# A helical minibinder for 6-carboxy-5,6,7,8-tetrahydropterin synthase

The target is bacterial 6-carboxy-5,6,7,8-tetrahydropterin synthase.

Target sequence: MILVRKYSFQAARKLTKIAPDHICANLHGHTFHITIRIEGPINKKNDFVMDFYDIDKIFNKSVFNLLDHKYLNDIKGLESPTTENLAKWIWNKLVKKLPILKEVNVFENDVYGCVYKGD

Starting binder: HHHHHFNGFISPRRRRKLLRDIRELARQARGLPPRQRREVQRIVRKAFRALRRGKVELLVVLIVMARLVIAAQ

Co-folded model of the target and the binder:
């Protein structure tokens, strides 16, 4: 069974490895849309794969509270805060506490995003 | 799904946290040289308006702008 949980937060960033006259080289903000997918058996005792309350507790502590309303470039591991690097960073923050994690989606708007499944 | 795409929606808990962040910036501005103080105070006024209007992306950019001005001390 695959559980799907969606989150959103707002953050500001500059892209640092692009031409200085590119518009994204200046400070800009996004609403980032995160989707995580976890996969496991339905537990016979409670008929859950995992309680969404427990998933949310891990995500809030490990990801949301560190990124929300922040300047991403000041965060260790996000000095070059592309959407790809954000997806990898989120995966790395979650995977040890949520070993059944299968996928992280990060969209910087309704159109542009990436999917990371780990290495 | 509607709540993930509704950028203007702020939970009461998030609103209180954002308001606290704006008030902290206003407090920090008092310790700045006059030019930087006026700049941060101007940003803070814009941040209060953005919060009232539910403009959360703008609000976060304004908060970060003010923090960067303060950090440049």
């Amino acid at each position: 069974m695959i559980l799907v949980r969606k989150y959103s937060f707002q953050a500001a960033r500059k892209l640092t490895k692009i031409a200085p006259d590119h518009i994204c080289a200046n400070l800009h903000g996004h609403t980032f849309h995160i989707t995580i997918r976890i996969e496991g058996p339905i537990n016979k005792k409670n008929d859950f794969v995992m309680d969404f309350y427990d998933i949310d507790k891990i995500f809030n502590k490990s990801v949301f509270n560190l990124l929300d309303h922040k300047y991403l470039n000041d965060i260790k591991g996000l000095e070059s805060p592309t959407t790809e690097n954000l997806a990898k960073w989120i995966w790395n923050k979650l995977v040890k506490k949520l070993p059944i994690l299968k996928e992280v989606n990060v969209f910087e708007n309704d159109v542009y995003g990436c999917v990371y499944k780990g290495d | 799904h509607h709540h993930h795409h509704f950028n203007g929606f702020i939970s009461p808990r998030r609103r209180r946290k954002l308001l606290r962040d704006i008030r902290e910036l206003a407090r920090q501005a008092r310790g700045l040289p006059p030019r930087q103080r006026r700049e941060v105070q101007r940003i803070v006024r814009k941040a209060f308006r953005a919060l009232r209007r539910g403009k959360v992306e703008l609000l976060v950019v304004l908060i970060v702008m003010a923090r960067l001005v303060i950090a440049a001390q």

All structures and binding effects described here are predicted by computation, not measured in experiments.

## The contacts from Gln10 to Thr31 of the target

The first step puts leucine in place of the binder's Arg14 and isoleucine in place of Val61. Arg14, on helix 2, hydrogen-bonds to the target's Gln10 and His69 and forms a salt bridge with its Asp68, while Val61, on helix 4, only grazes target residues Leu27, His28 and Gly29. The variant comes out behind in the prediction and cannot be placed reliably on the target. Leucine can make none of arginine's polar bonds, a plausible cause, though either swap could be responsible. The starting design remains the template, the best design so far and the base for further swaps.

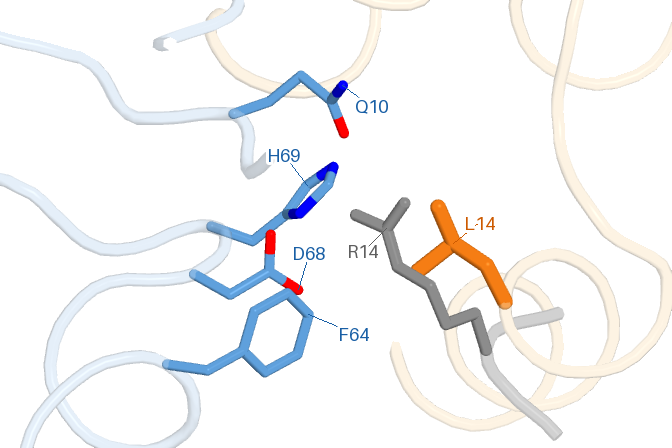
Leucine in place of Arg14 near the target's Gln10, Asp68 and His69, with the old side chain gray, the new one orange and target residues blue. Dashes in these pictures mark polar contacts in a single prediction; the discussion ignores those that don't recur across predictions.

Next comes asparagine in place of Glu57, a helix 4 residue that rests against the target's His30 and Thr31 and hydrogen-bonds to both the side chain and backbone of Thr31. This design is expected to be a weaker binder, and its position is uncertain. Asparagine is shorter and uncharged, so it probably cannot reproduce glutamate's hold on that strand.

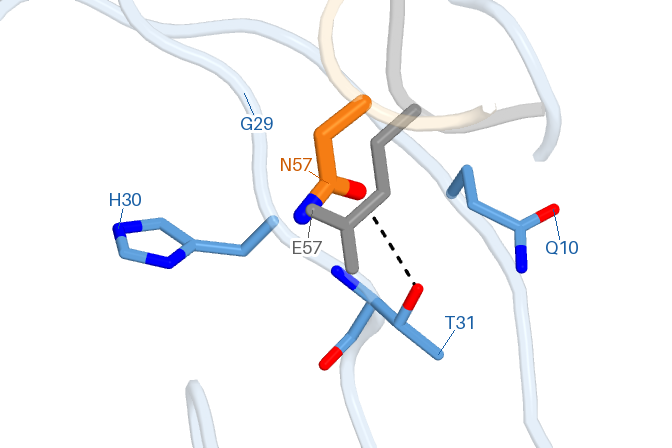
Asparagine in place of Glu57, beside the target's Gly29, His30 and Thr31.

The third step combines leucine in place of Lys17, histidine in place of Glu57 and isoleucine in place of Val61. The binder's Lys17 lies near a like charge, the target's Lys70; Glu57 and Val61 sit as before. The prediction puts the combination behind the template, with no dependable binding arrangement. Any relief of charge repulsion may be outweighed by losing the glutamate, but the three effects cannot be separated.

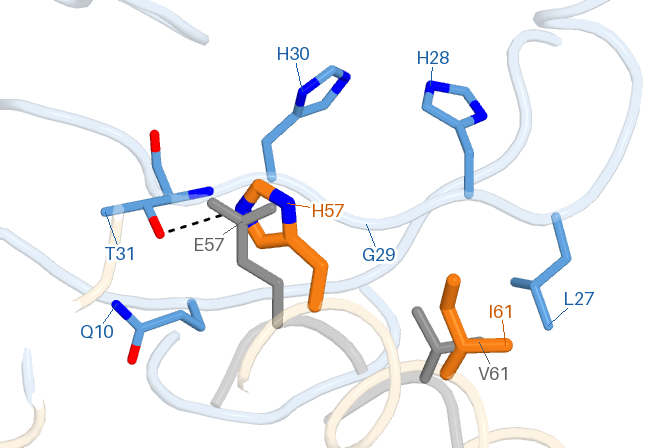
Histidine in place of Glu57 and isoleucine in place of Val61, with the target's Gln10 and Leu27 through Thr31.

## The binder's amino terminus and the patch around target Ala11

Phenylalanine in place of His4 alters a helix 1 residue that merely brushes the target's Arg5. The variant comes out about level in the prediction, and the template stays. The new ring finds no lasting partner, suggesting that this position contributes little.

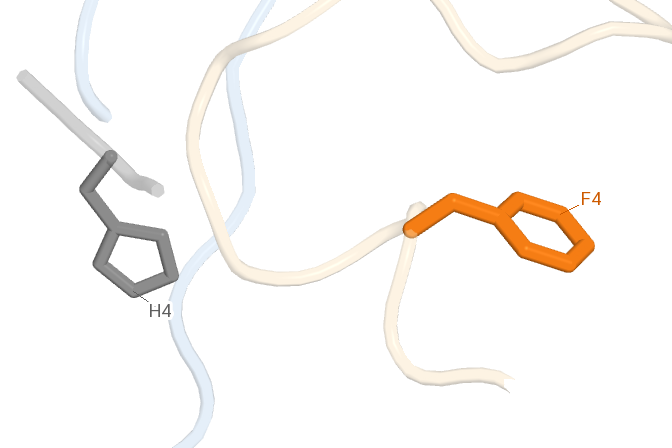
Phenylalanine in place of His4, with the old binder laid onto the new pose and no target residue close enough to draw.

The following step has glutamate in place of His4, isoleucine in place of Arg14 and threonine in place of Val60. His4 is peripheral, Arg14 makes the polar bonds already described, and Val60, on helix 4, nestles against the target's Gln10, Ala11 and His69. A weaker binder is expected, and no trustworthy complex emerges. Removing the charge at 14 and adding a hydroxyl at 60 could each be costly.

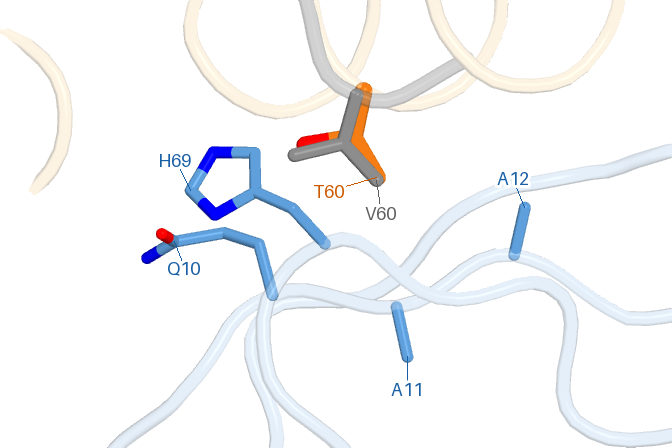
Threonine in place of Val60, among the target's Gln10, Ala11, Ala12 and His69.

Serine in place of Val60 changes only the binder residue that meets those three target side chains. It too comes out behind in the prediction, without a settled position. Small, polar serine probably leaves the space underfilled, which suggests that valine's shape and nonpolar surface matter here.

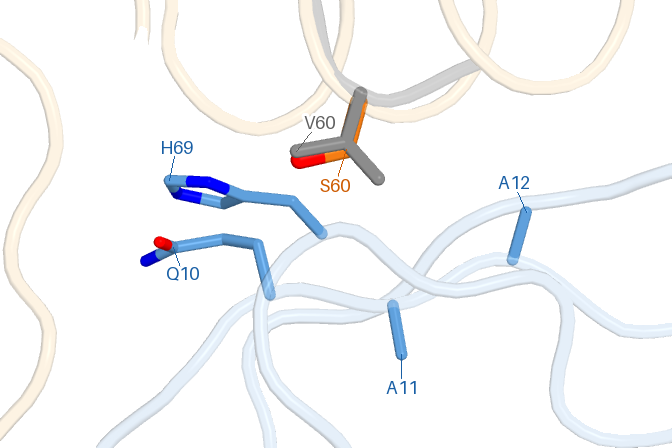
Serine in place of Val60, with the variant laid onto the earlier design's pose beside the target's Gln10, Ala11, Ala12 and His69.

Three swaps follow: aspartate in place of Asn7, leucine in place of Arg14 and isoleucine in place of Val60. Asn7, on helix 1, has no regular partner, whereas the other two belong to the interface. The result is expected to bind more weakly than the template, and its docking is unresolved. Isoleucine might crowd the space that valine fills, but the loss of Arg14 could equally explain the outcome.

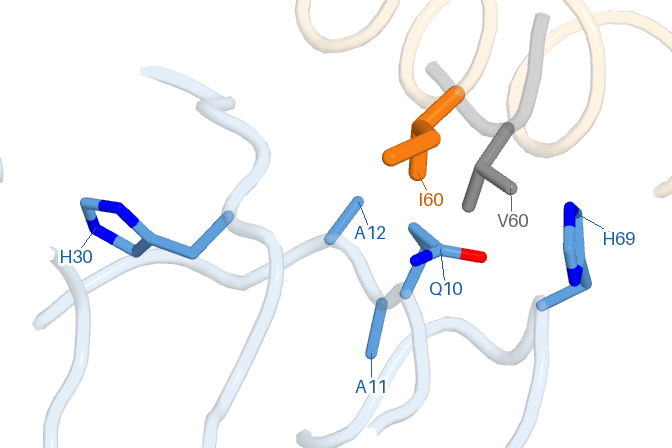
Isoleucine in place of Val60, with the target's Gln10, Ala11, Ala12, His30 and His69.

## Helix 2 and the target's Asp68 and His69

This step places two lysines on helix 2, one in place of Arg14 and one in place of Gln28. Arg14 bonds to the target's Gln10, Asp68 and His69, while Gln28 makes no consistent contact. The pair comes out ahead in the prediction and becomes the template. Lys14 keeps the Gln10 hydrogen bond and the Asp68 salt bridge, though not the bond to His69, and Lys28 stays free. The binder's Val61 also settles against the target's His28. Unlike leucine and isoleucine, lysine preserves a long, positive side chain at 14, which may be why it is tolerated, but the gain cannot be assigned to either swap.

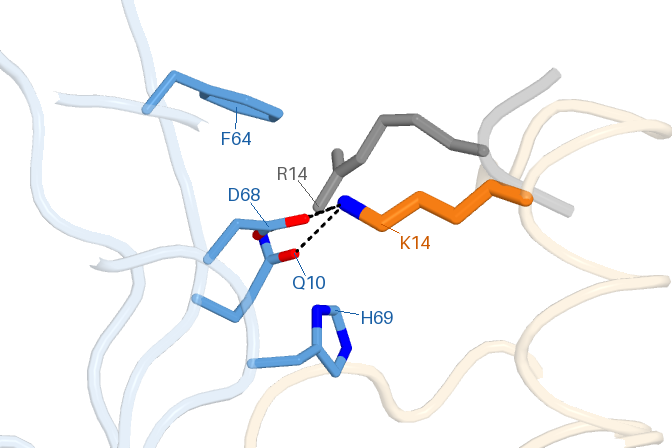
Lysine in place of Arg14, near the target's Gln10, Phe64, Asp68 and His69.

One turn along the helix, phenylalanine goes in place of Leu18, which leans on the target's His69. The design is expected to be a much stronger binder, and the swap is carried forward. Phe18 lies against both Gln10 and His69 of the target, and the binder shifts. Its Lys17 takes over the salt bridge to target Asp68 from Lys14, and its Asp21 gains a hydrogen bond to target His69. The broad ring probably spans the two target side chains better than leucine can, favoring a position in which neighboring polar groups find partners.

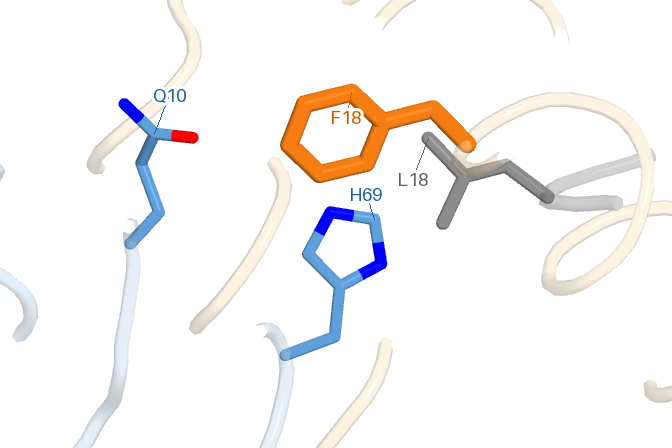
Phenylalanine in place of Leu18, with the target's Gln10 and His69.

## Around the target's Gln10 and His69

The next step puts histidine in place of Asp21, which hydrogen-bonds to the target's His69, and proline in place of Val56, which touches the target's Gln10 from helix 4. In the prediction, this variant falls behind the new template. Yet His21 keeps the hydrogen bond and adds packing against the same histidine, Pro56 still meets target Gln10, and the binder's Glu57 gains packing on target Thr31. The contacts do not explain the decline. Losing the negative charge or placing proline in a helix might contribute.

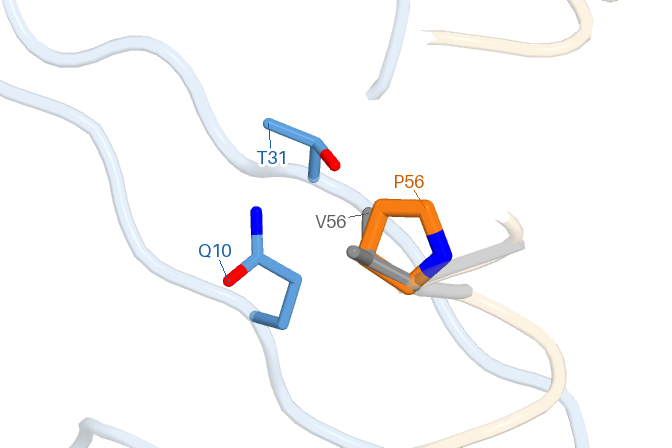
Proline in place of Val56, near the target's Gln10 and Thr31.

Another step brings alanine in place of Gly8, arginine in place of Phe48 and asparagine in place of Glu57. Gly8 on helix 1 and Phe48 on helix 3 have no steady partners on the target. Glu57 now lies against the target's Gly29 and His30 and hydrogen-bonds to its Thr31. A far weaker binder is expected, with no reliable placement. Asparagine at 57 has already been unfavorable alone, and the other swaps could also disturb the binder's own fold.

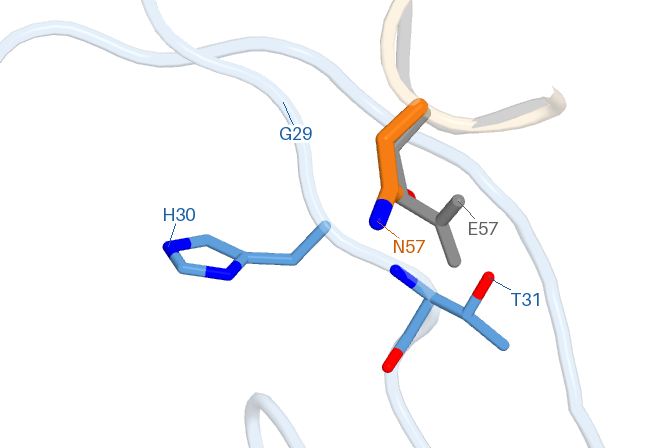
Asparagine in place of Glu57, with the variant laid onto the earlier design's pose beside the target's Gly29, His30 and Thr31.

Then come glutamine in place of His1, glutamine in place of Asp21 and isoleucine in place of Val60. His1 has no lasting contact in this template, Asp21 bonds to the target's His69, and Val60 sits against target Gln10, Ala11 and His69. The variant comes out far behind in the prediction, and its position is again unclear. Both interface swaps border the same target histidine, and either might upset the fit there.

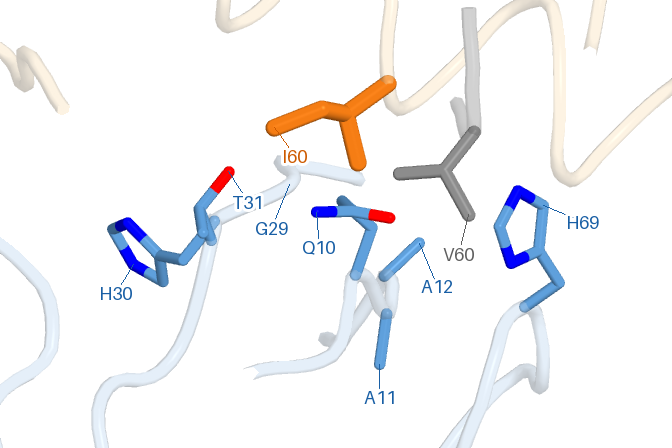
Isoleucine in place of Val60, with the target's Gln10, Ala11, Ala12, His30 and His69 among the residues drawn.

## The rim at target Leu27, the patch at His69 and the binder's ends

This step introduces alanine in place of Gln36, glutamate in place of Met65 and arginine in place of Ala71. Gln36 on helix 3 and Ala71 near the end of helix 4 make no regular contact, and Met65 only skims the target's Leu27. The design is expected to be a stronger binder, so all three swaps enter the template. Arg71 forms a salt bridge with the target's Asp74, Glu65 rests on the target's Leu27, and Ala36 remains unengaged. The new charge pair is a plausible source of the gain, although it is not tested alone.

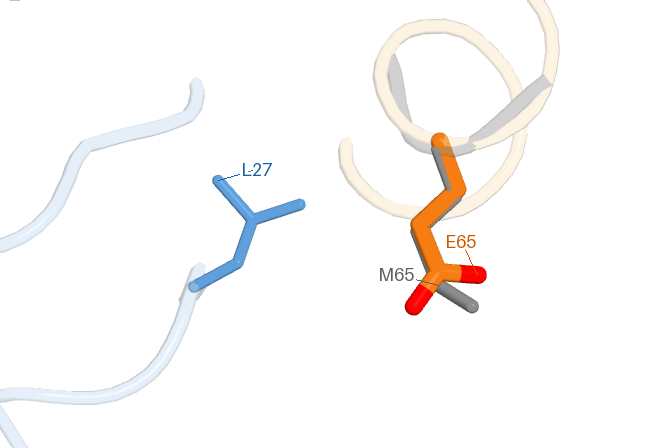
Glutamate in place of Met65, beside the target's Leu27.

Histidine in place of Phe18 changes the ring that lies across the target's Gln10 and His69. The prediction leaves this variant far behind. His18 touches and hydrogen-bonds to target His69 but no longer packs against Gln10, and the binder moves. Its Lys14 loses a hydrogen bond to the backbone of target Ser8, and its Lys17 loses both the salt bridge to target Asp68 and its contact with His69. Like leucine, histidine covers only one of the two target residues, so a large nonpolar ring appears more valuable here than an extra hydrogen bond.

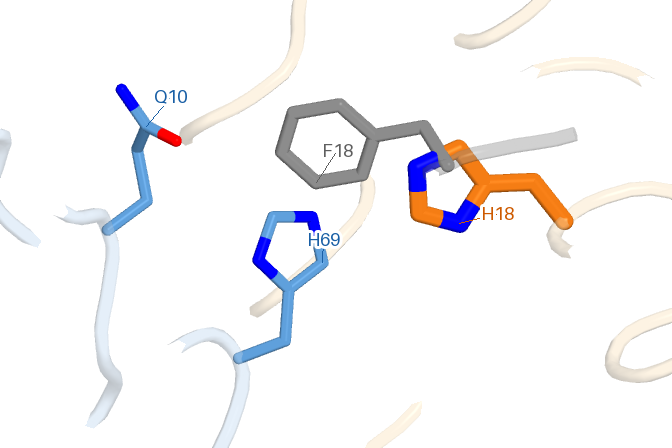
Histidine in place of Phe18, with the target's Gln10 and His69.

Aspartate in place of His2 alters a helix 1 residue with no consistent target contact. Predicted binding is essentially unchanged, and the swap is not kept. The aspartate also stays unpaired, which probably explains why its charge makes little difference.

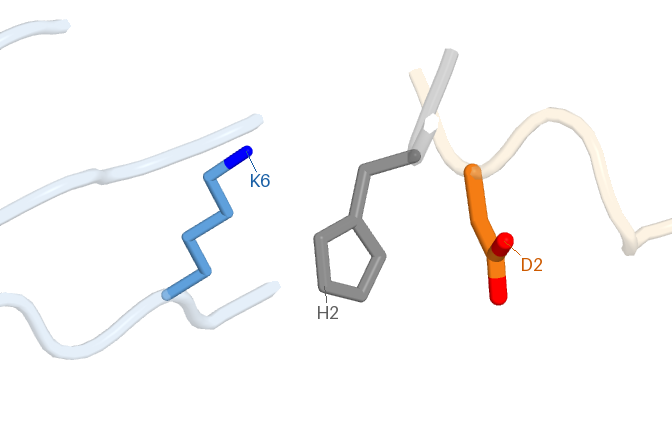
Aspartate in place of His2, with the target's Lys6.

A further step pairs serine in place of the unengaged His2 with tyrosine in place of Glu65, which touches the target's Leu27. The variant draws about even with the template in the prediction and does not replace it. Ser2 finds no partner, and Tyr65 lies on the same target leucine, suggesting that this edge accepts quite different side chains.

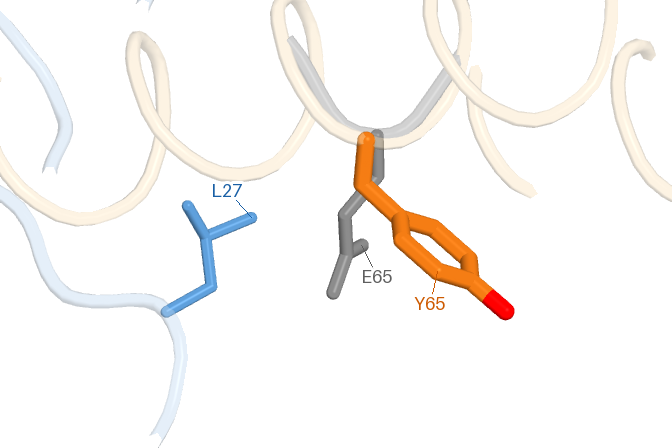
Tyrosine in place of Glu65, beside the target's Leu27.

## The interface as a whole

The best design carries Lys14, Phe18, Lys28, Ala36, Glu65 and Arg71. It comes out far ahead of the start in the prediction, with a confidently modelled interface.

Final binder: HHHHHFNGFISPRKRRKFLRDIRELARKARGLPPRARREVQRIVRKAFRALRRGKVELLVVLIVEARLVIRAQ

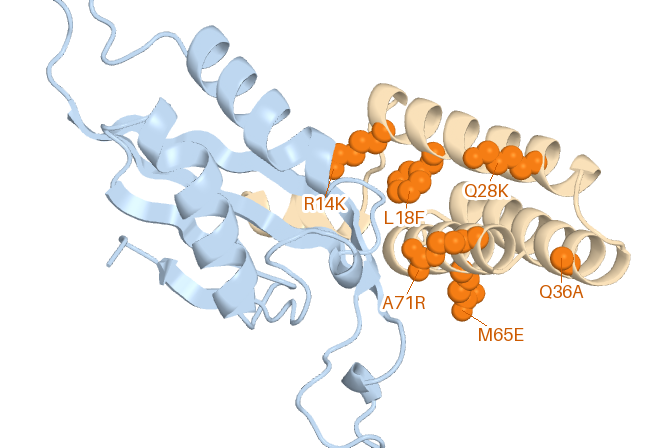
The final complex, with the target pale blue, the binder pale orange and the side chains that differ from the start shown as orange spheres.

The predictions favor a binder that surrounds the target's Gln10 and His69 with two helices. On helix 2, the clearest preference is phenylalanine at 18, spanning both residues. Around it, Lys14 hydrogen-bonds to target Ser8, Lys17 pairs with target Asp68, and Asp21 bonds to target His69.

On helix 4, the predictions favor glutamate at 57, reaching target Thr31, and valine at 60, against target Gln10, Ala11 and His69. Val56 adds contact with target Gln10, Val61 with target Leu27 and His28, and Val64 with target Ala12, Leu27 and Tyr71. Arg67 bonds to the backbone of target His69, and Arg71 pairs with target Asp74, though none of these supporting residues is tested alone. Binder positions 2, 4 and 65 appear tolerant.

The swaps to avoid, by these predictions, are histidine or a return to leucine at 18, asparagine at 57 and serine at 60. Nonpolar residues at 14, histidine at 57, threonine or isoleucine at 60, isoleucine at 61, proline at 56 and replacements for Asp21 also look unfavorable, but that evidence comes only from combined swaps.